Designing a minibinder against UPF0102 protein A3B66_04435

Target, the bacterial UPF0102 protein A3B66_04435: MPKLPPSFKPTNYLRGMIAEIYAILYLTLKGYRILAWRYKTPVGEVDIIAKRGRVVSFVEVKLRPDMDSGLYAITPRAQQRIARAAGHFMVSHPRLQALSQRFDALVVCGFLVRHLDNAWISPT

Starting binder: MRLTAGEEIMKAFSYMSEERRKKIARLIDEAIEEPDGTAAALRLHEEVMEAKLDFDPEFLEELA

All structures and binding effects here were predicted from computer models of the interface, not measured.

1. H45L/E46R presumably made the binder far inferior to the starting design at binding the target. Binder H45, in helix 3, had hydrogen-bonded to target T28 and lain against T28, R33 and I34, while E46 had no lasting contact. Leucine cannot make that bond, a plausible cause, but the variant could not be placed reliably on the target.

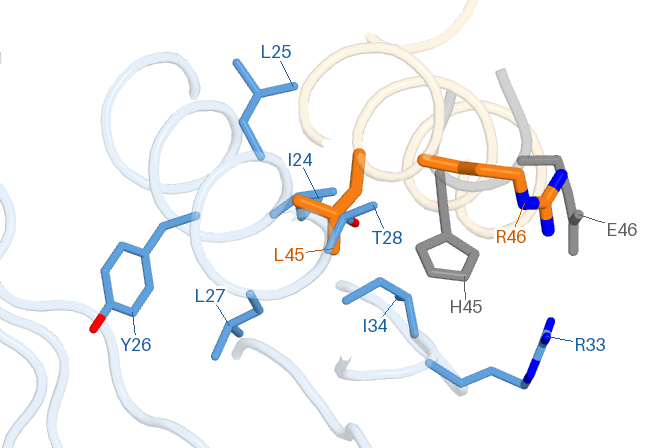
H45L/E46R near target T28, R33 and I34, with old side chains gray, new ones orange and target residues blue. Here and below, any dashes link polar atoms that lie close in one sampled model; a bond that most other predictions lack is treated as absent in the text.

2. H45L/K52F appeared, in the models, to impair binding severely. Binder K52, further along helix 3, had touched target L29 and hydrogen-bonded to its backbone. Neither new side chain can hydrogen-bond, so two polar anchors were removed together, and no trustworthy binding arrangement emerged.

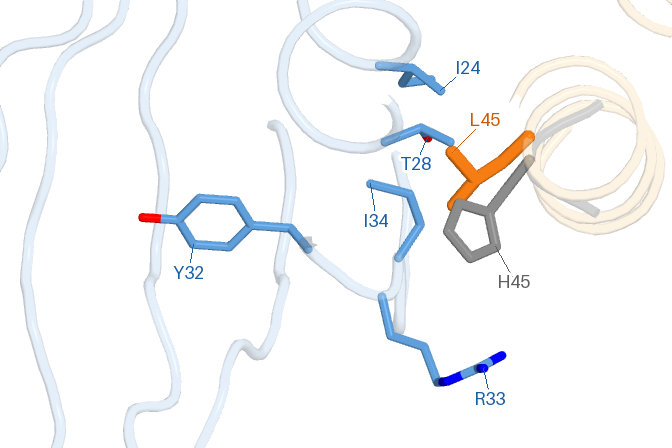
H45L beside target T28, R33 and I34.

3. L42V/H45F left the predicted hold on the target much looser. Binder L42 had rested on target I34, and valine has less reach. Phenylalanine kept a flat ring at position 45 but lacked histidine's nitrogens. The binding geometry was uncertain, though the result hinted that a ring alone was not enough.

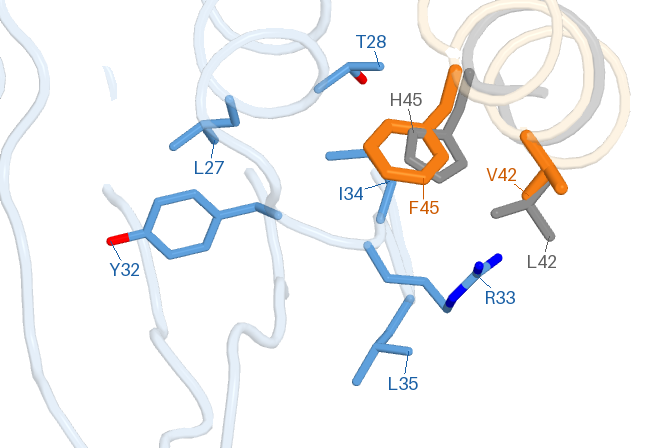
L42V/H45F near target T28, R33 and I34.

4. The binder with I28R/E46D was predicted to underperform the starting design by a wide margin. Binder I28, in helix 2, had met target I21, while position 46 lay outside the interface. Arginine probably brought an unwelcome charge to a hydrophobic contact, although the models settled on no dependable complex.

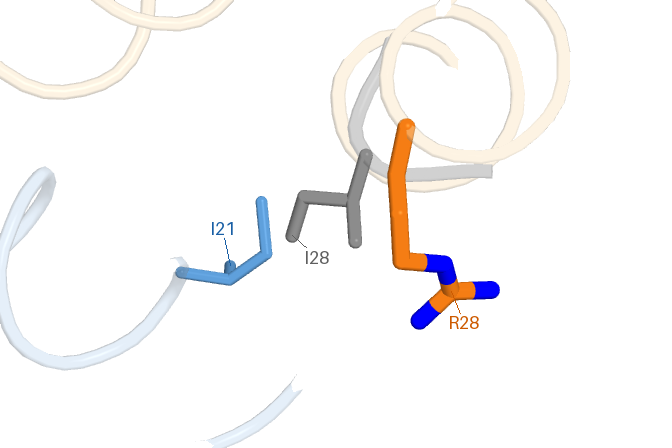
I28R beside target I21.

5. The R2Q/F55M change seemed to help predicted binding, and this variant became the current lead. Binder position 2 had no stable contact before or after, and the flexible M55 touched target L29 as the loop phenylalanine had. The binder shifted: in helix 1, A12 reached target F111 and F13 reached Y22 and L25, while helix 4 lost contacts with L29 and Y26. The gain may have come from this reseating, but neither swap was tested alone.

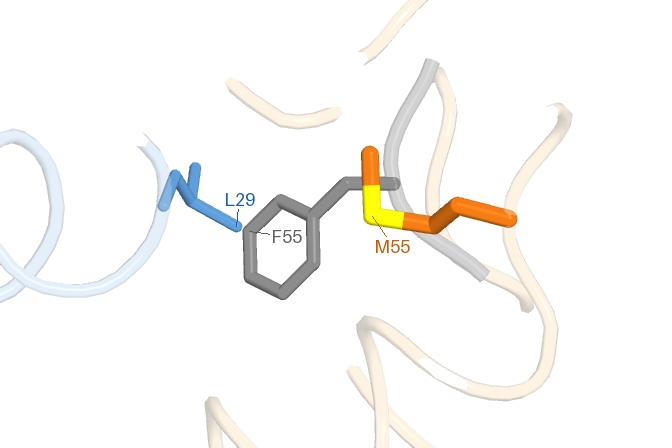
F55M beside target L29.

6. E8L/A41S was predicted to destabilize the complex greatly relative to the current lead. Binder E8, in helix 1, had no regular partner, and leucine only grazed target Y26, L29 and K30. In helix 3, S41 still met target W37, but a hydroxyl may suit that aromatic surface less than alanine's plain methyl. Helix 1 moved toward target Y26, L112 and V113, giving up contacts with I18, Y22 and F111.

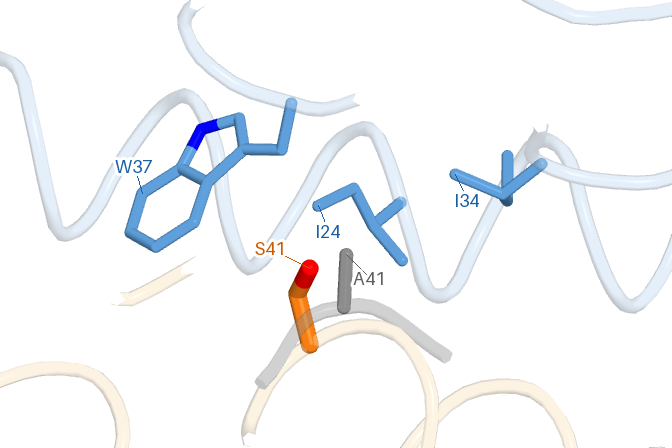
A41S among target I24, I34 and W37.

7. E8F/H45L presumably made the binder a far poorer partner than the current lead. Phenylalanine replaced a glutamate with no settled contact, and leucine again removed the binder's hydrogen bond to target T28. No credible placement was found. H45L had now fared badly with three different companions, which pointed to the histidine without isolating it.

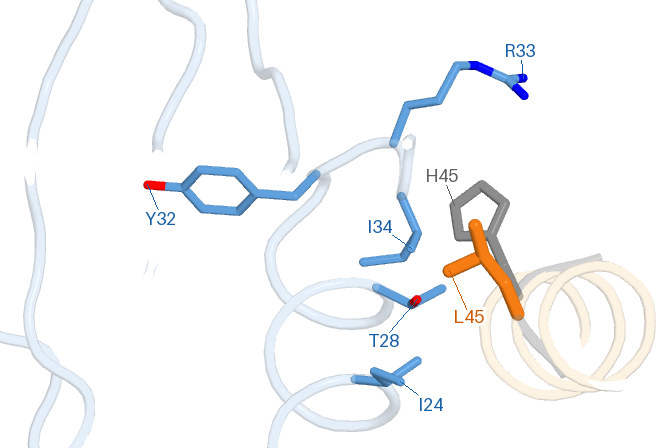
H45L near target I24, T28 and I34.

8. E8R/A40V appeared to weaken modelled binding sharply. The new binder arginine merely brushed target Y26 and L29, and its charge may have been unwelcome near target K30. In helix 3, valine lost the faint contact of A40 with target W37. Helix 1 traded contacts as in variant 6, and neither new side chain found a firm partner.

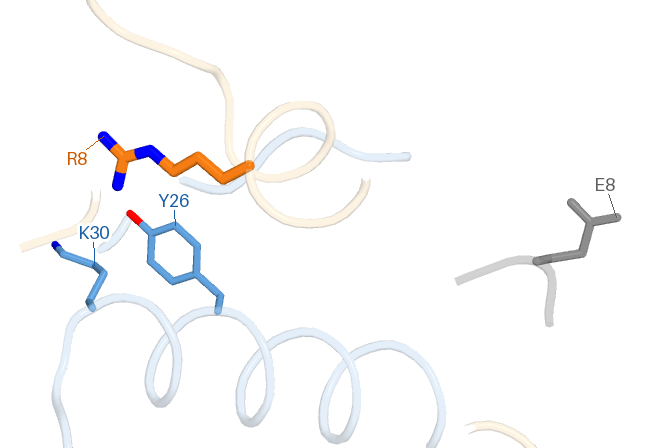
E8R near target Y26 and K30.

9. R20H/G37P left the predicted hold tighter, and this variant became the current lead. Binder position 20, in helix 2, stayed clear of the target. G37 had hardly reached target W37, whereas proline lay against both W37 and R38. Proline suits the start of a helix, here helix 3, and offers a nonpolar ring to tryptophan, so it was the likelier contributor. The binder also shifted, with A5 meeting target Y26 and V113 and E8 forming a salt bridge to K30, at the cost of the earlier helix 1 contacts with I18, Y22 and F111.

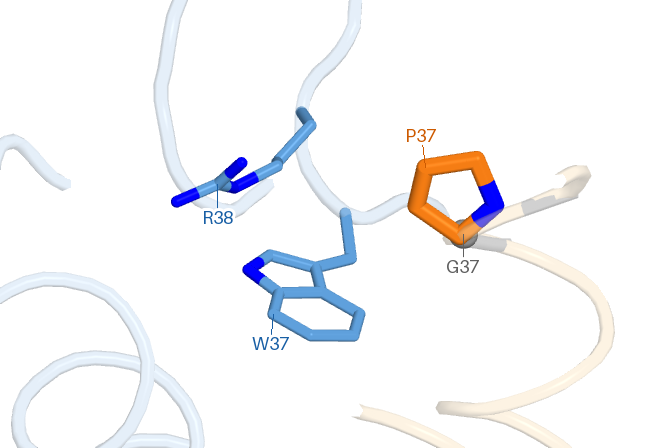
G37P beside target W37 and R38.

10. The binder with A41D/K52L was predicted to fall far short of the current lead. Aspartate put a charge where binder A41 had sat against target W37. Leucine removed the amine with which K52 had bonded to the backbone of target T28 and L29. Either could have been costly, and the complex was too uncertain to separate them.

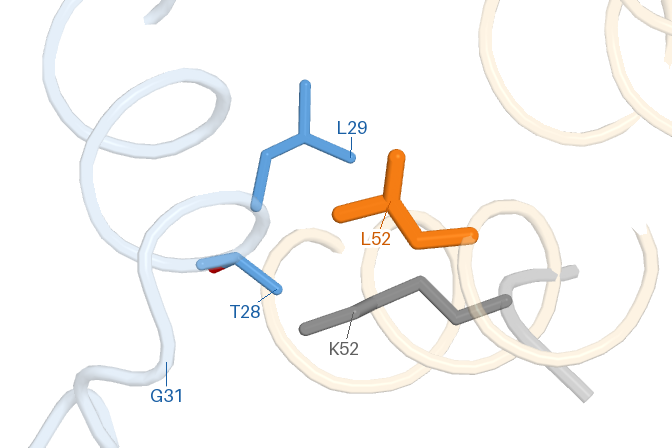
K52L near target T28, L29 and G31.

11. The I9K/L63F change seemed to hurt predicted binding. Binder I9, in helix 1, had nestled among target Y22, Y26 and L29, whereas lysine only skimmed F111 and L112. In helix 4, L63 had touched target L29 and made a backbone hydrogen bond to K30, but phenylalanine scarcely reached either. Binder M10 picked up Y26 as A5 lost Y26 and V113. Both aliphatic side chains apparently fitted this patch better than their replacements.

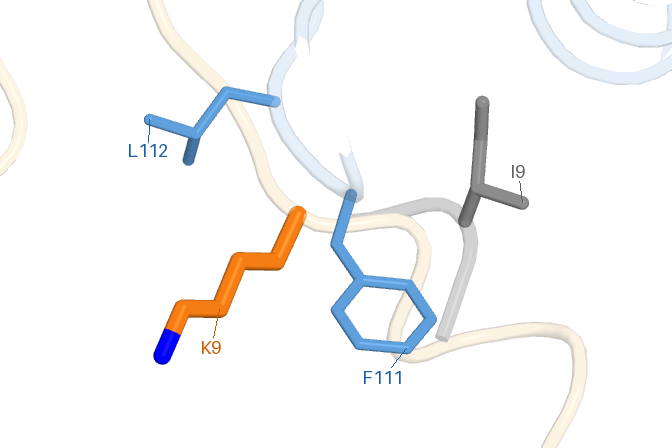
I9K near target F111 and L112.

12. M49E/D56P was predicted to stabilize the complex, and this variant became the current lead. In helix 3, glutamate touched target T28 as methionine had, while loop position 56 remained out of contact. Binder K52 lost its hydrogen bond to the L29 backbone, so the contacts did not explain the gain. Proline may have stiffened the loop, or glutamate may have suited a partly exposed site.

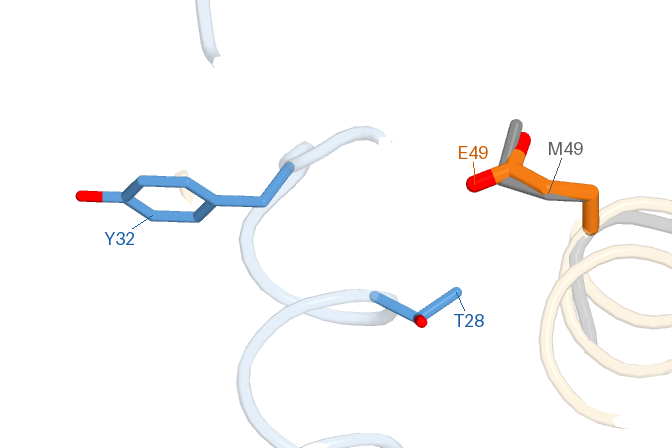
M49E near target T28 and Y32.

13. Q2K/E8K presumably left the binder on par with the current lead in binding the target, and was not kept. Binder position 2 again had no partner. Lysine at position 8 broke the salt bridge to target K30, and the backbone bond from binder L63 to K30 also disappeared. These polar links therefore looked dispensable, perhaps because water competes for them at the edge of an interface.

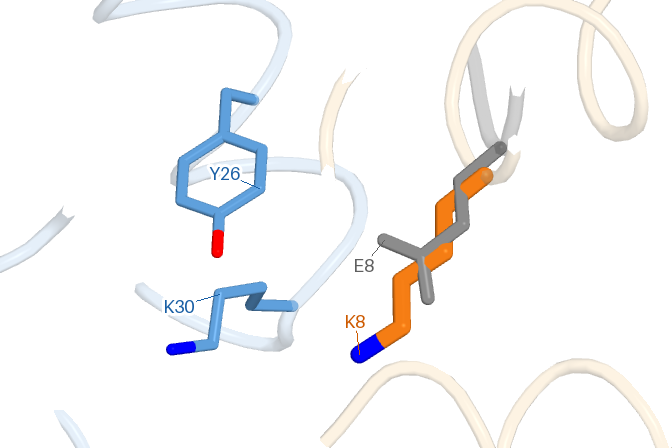
E8K near target Y26 and K30.

14. I28V/A31E appeared to impair computed binding greatly. Both helix 2 positions kept their partners, V28 on target I21 and E31 on target W37, while binder K52 slipped off L29. Valine offered less hydrophobic surface, and glutamate put a charge against the tryptophan ring. The contacts had probably persisted with poorer chemistry.

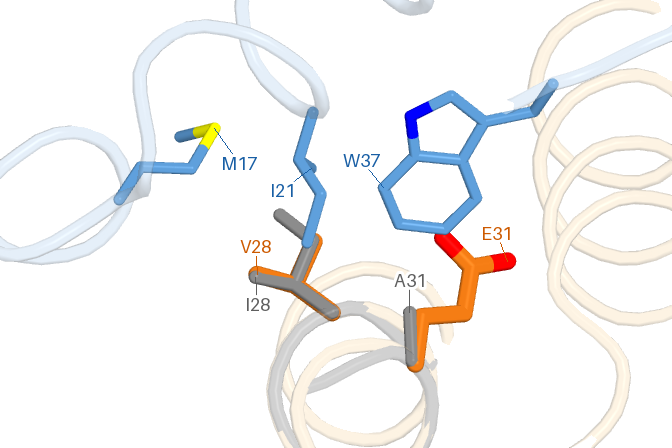
I28V/A31E near target M17, I21 and W37.

15. I32M/P37V left the expected hold much looser than that of the current lead. Binder I32, in helix 2, had lain on target L14 and M17, and methionine added I18. Valine still touched target W37 and R38. Contacts alone did not account for the decline, which might have reflected trading two conformationally restricted residues for freer ones.

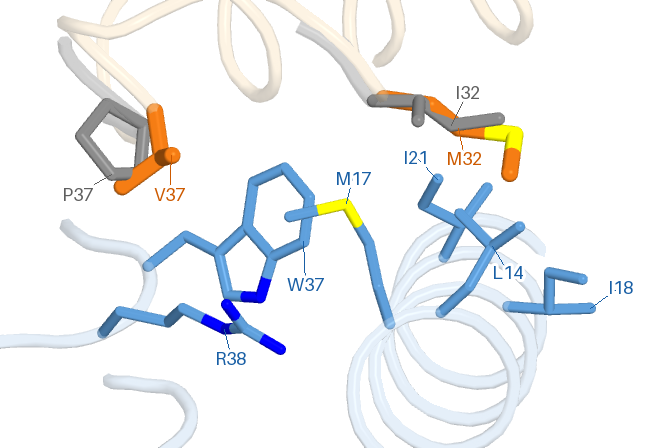
I32M/P37V near target L14, M17, I18, W37 and R38.

16. The binder with I32Q/L44F was predicted to underperform the current lead badly. Glutamine stayed on target L14 and M17 but brought a polar amide to that nonpolar pair. In helix 3, L44 had touched target L25, and the bulkier phenylalanine reached I21 and I24 too. The ring may have pushed the binder aside, since the pose moved and helix 1 exchanged its A5 contacts and salt bridge for contacts with target I18 and Y22.

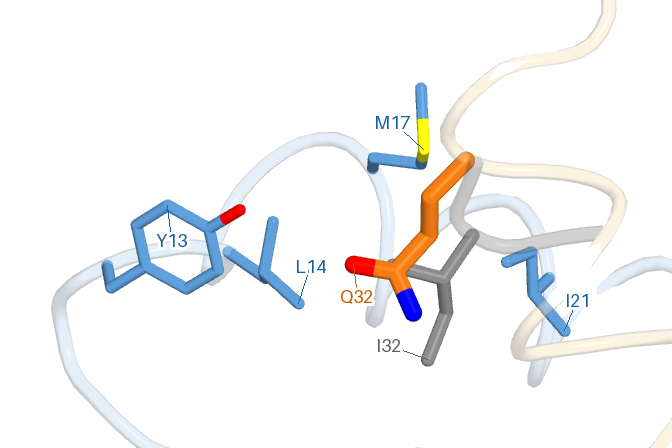
I32Q beside target L14, M17 and I21.

17. The G6K/M10W change seemed to do essentially nothing to predicted binding, and the current lead stayed. In helix 1, G6 had made a backbone-to-backbone hydrogen bond with target F111, and lysine lay against that residue instead, perhaps an even trade. Tryptophan at binder position 10, like methionine before it, found no lasting partner.

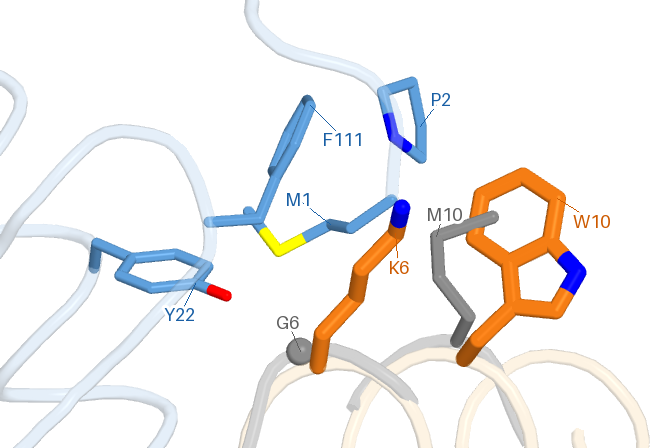
G6K/M10W near target Y22 and F111.

18. A40W/L44K was predicted to destabilize the complex heavily. Binder A40 had only just reached target W37, and a large tryptophan may not have fitted there. Lysine put a charge where L44 had covered hydrophobic target L25. Both explanations remained tentative, because the variant had no reliable docking position.

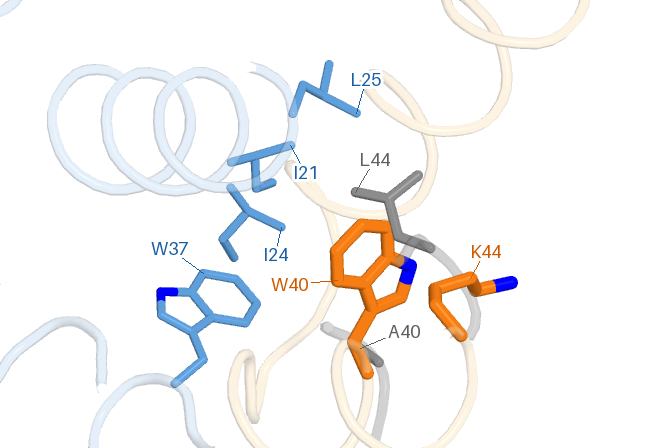
A40W/L44K near target I21, I24, L25 and W37.

19. I32L/E49D presumably made the binder far inferior to the current lead at binding the target. Leucine kept target L14 and M17 and added I21, while the shorter aspartate nearly lost T28. The binder shifted, bringing M55 onto target L29 but losing the A5 contacts and the salt bridge. Leucine's different branching or aspartate's short reach and weaker helix preference could have been responsible.

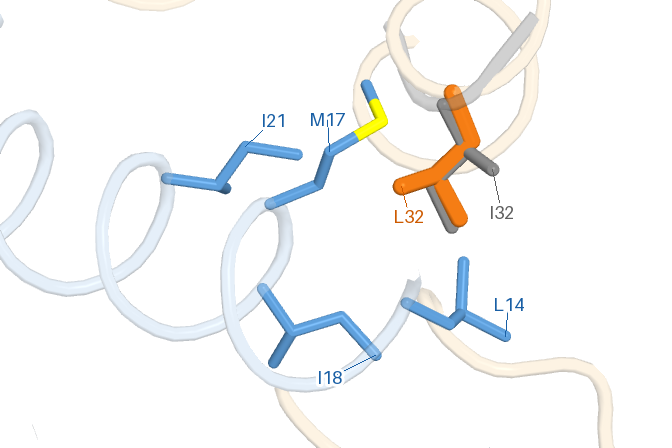
I32L beside target L14, M17, I18 and I21.

The best design overall was variant 12, which carried R2Q/R20H/G37P/M49E/F55M/D56P. It was predicted to bind far better than the starting design, with a confidently modelled interface.

Final binder: MQLTAGEEIMKAFSYMSEEHRKKIARLIDEAIEEPDPTAAALRLHEEVEEAKLDMPPEFLEELA

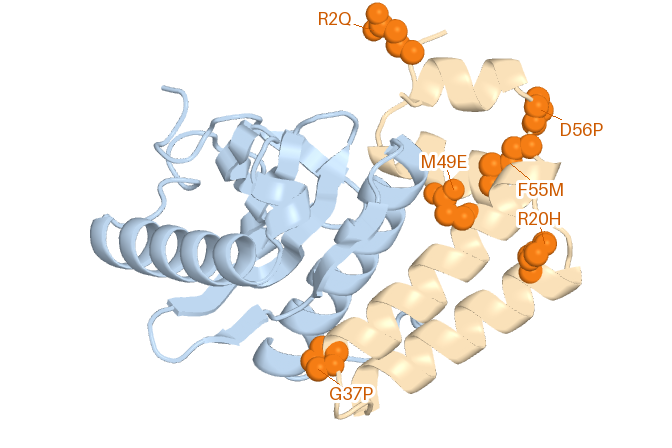
The final complex, with the target pale blue, the binder pale orange and side chains that differ from the start as orange spheres.

The predictions favored a mostly hydrophobic grip along the target helix from L14 to L29. On the binder, that meant isoleucine at 32 for target L14 and M17, isoleucine at 28 for I21, leucine at 44 for L25, and aliphatic I9, V48 and L63 around L29. Target W37 was best served by compact nonpolar residues: alanine at binder positions 31 and 41, and proline at 37.

The favored polar anchors were binder H45, bonded to target T28, and K52, bonded to its backbone, with glutamate at 49 alongside. Binder T38 also bonded to the backbone of target W37, but was never varied. Binder positions 2, 6 and 10 looked tolerant, and the salt bridge from position 8 looked optional.

The models argued against replacing H45, putting charged or polar groups on the hydrophobic contacts, and adding bulk at binder positions 40 and 44. Even conservative swaps at 32 accompanied large predicted losses, despite touching more target residues. Because every swap came paired with another, these preferences remained inferences about individual positions.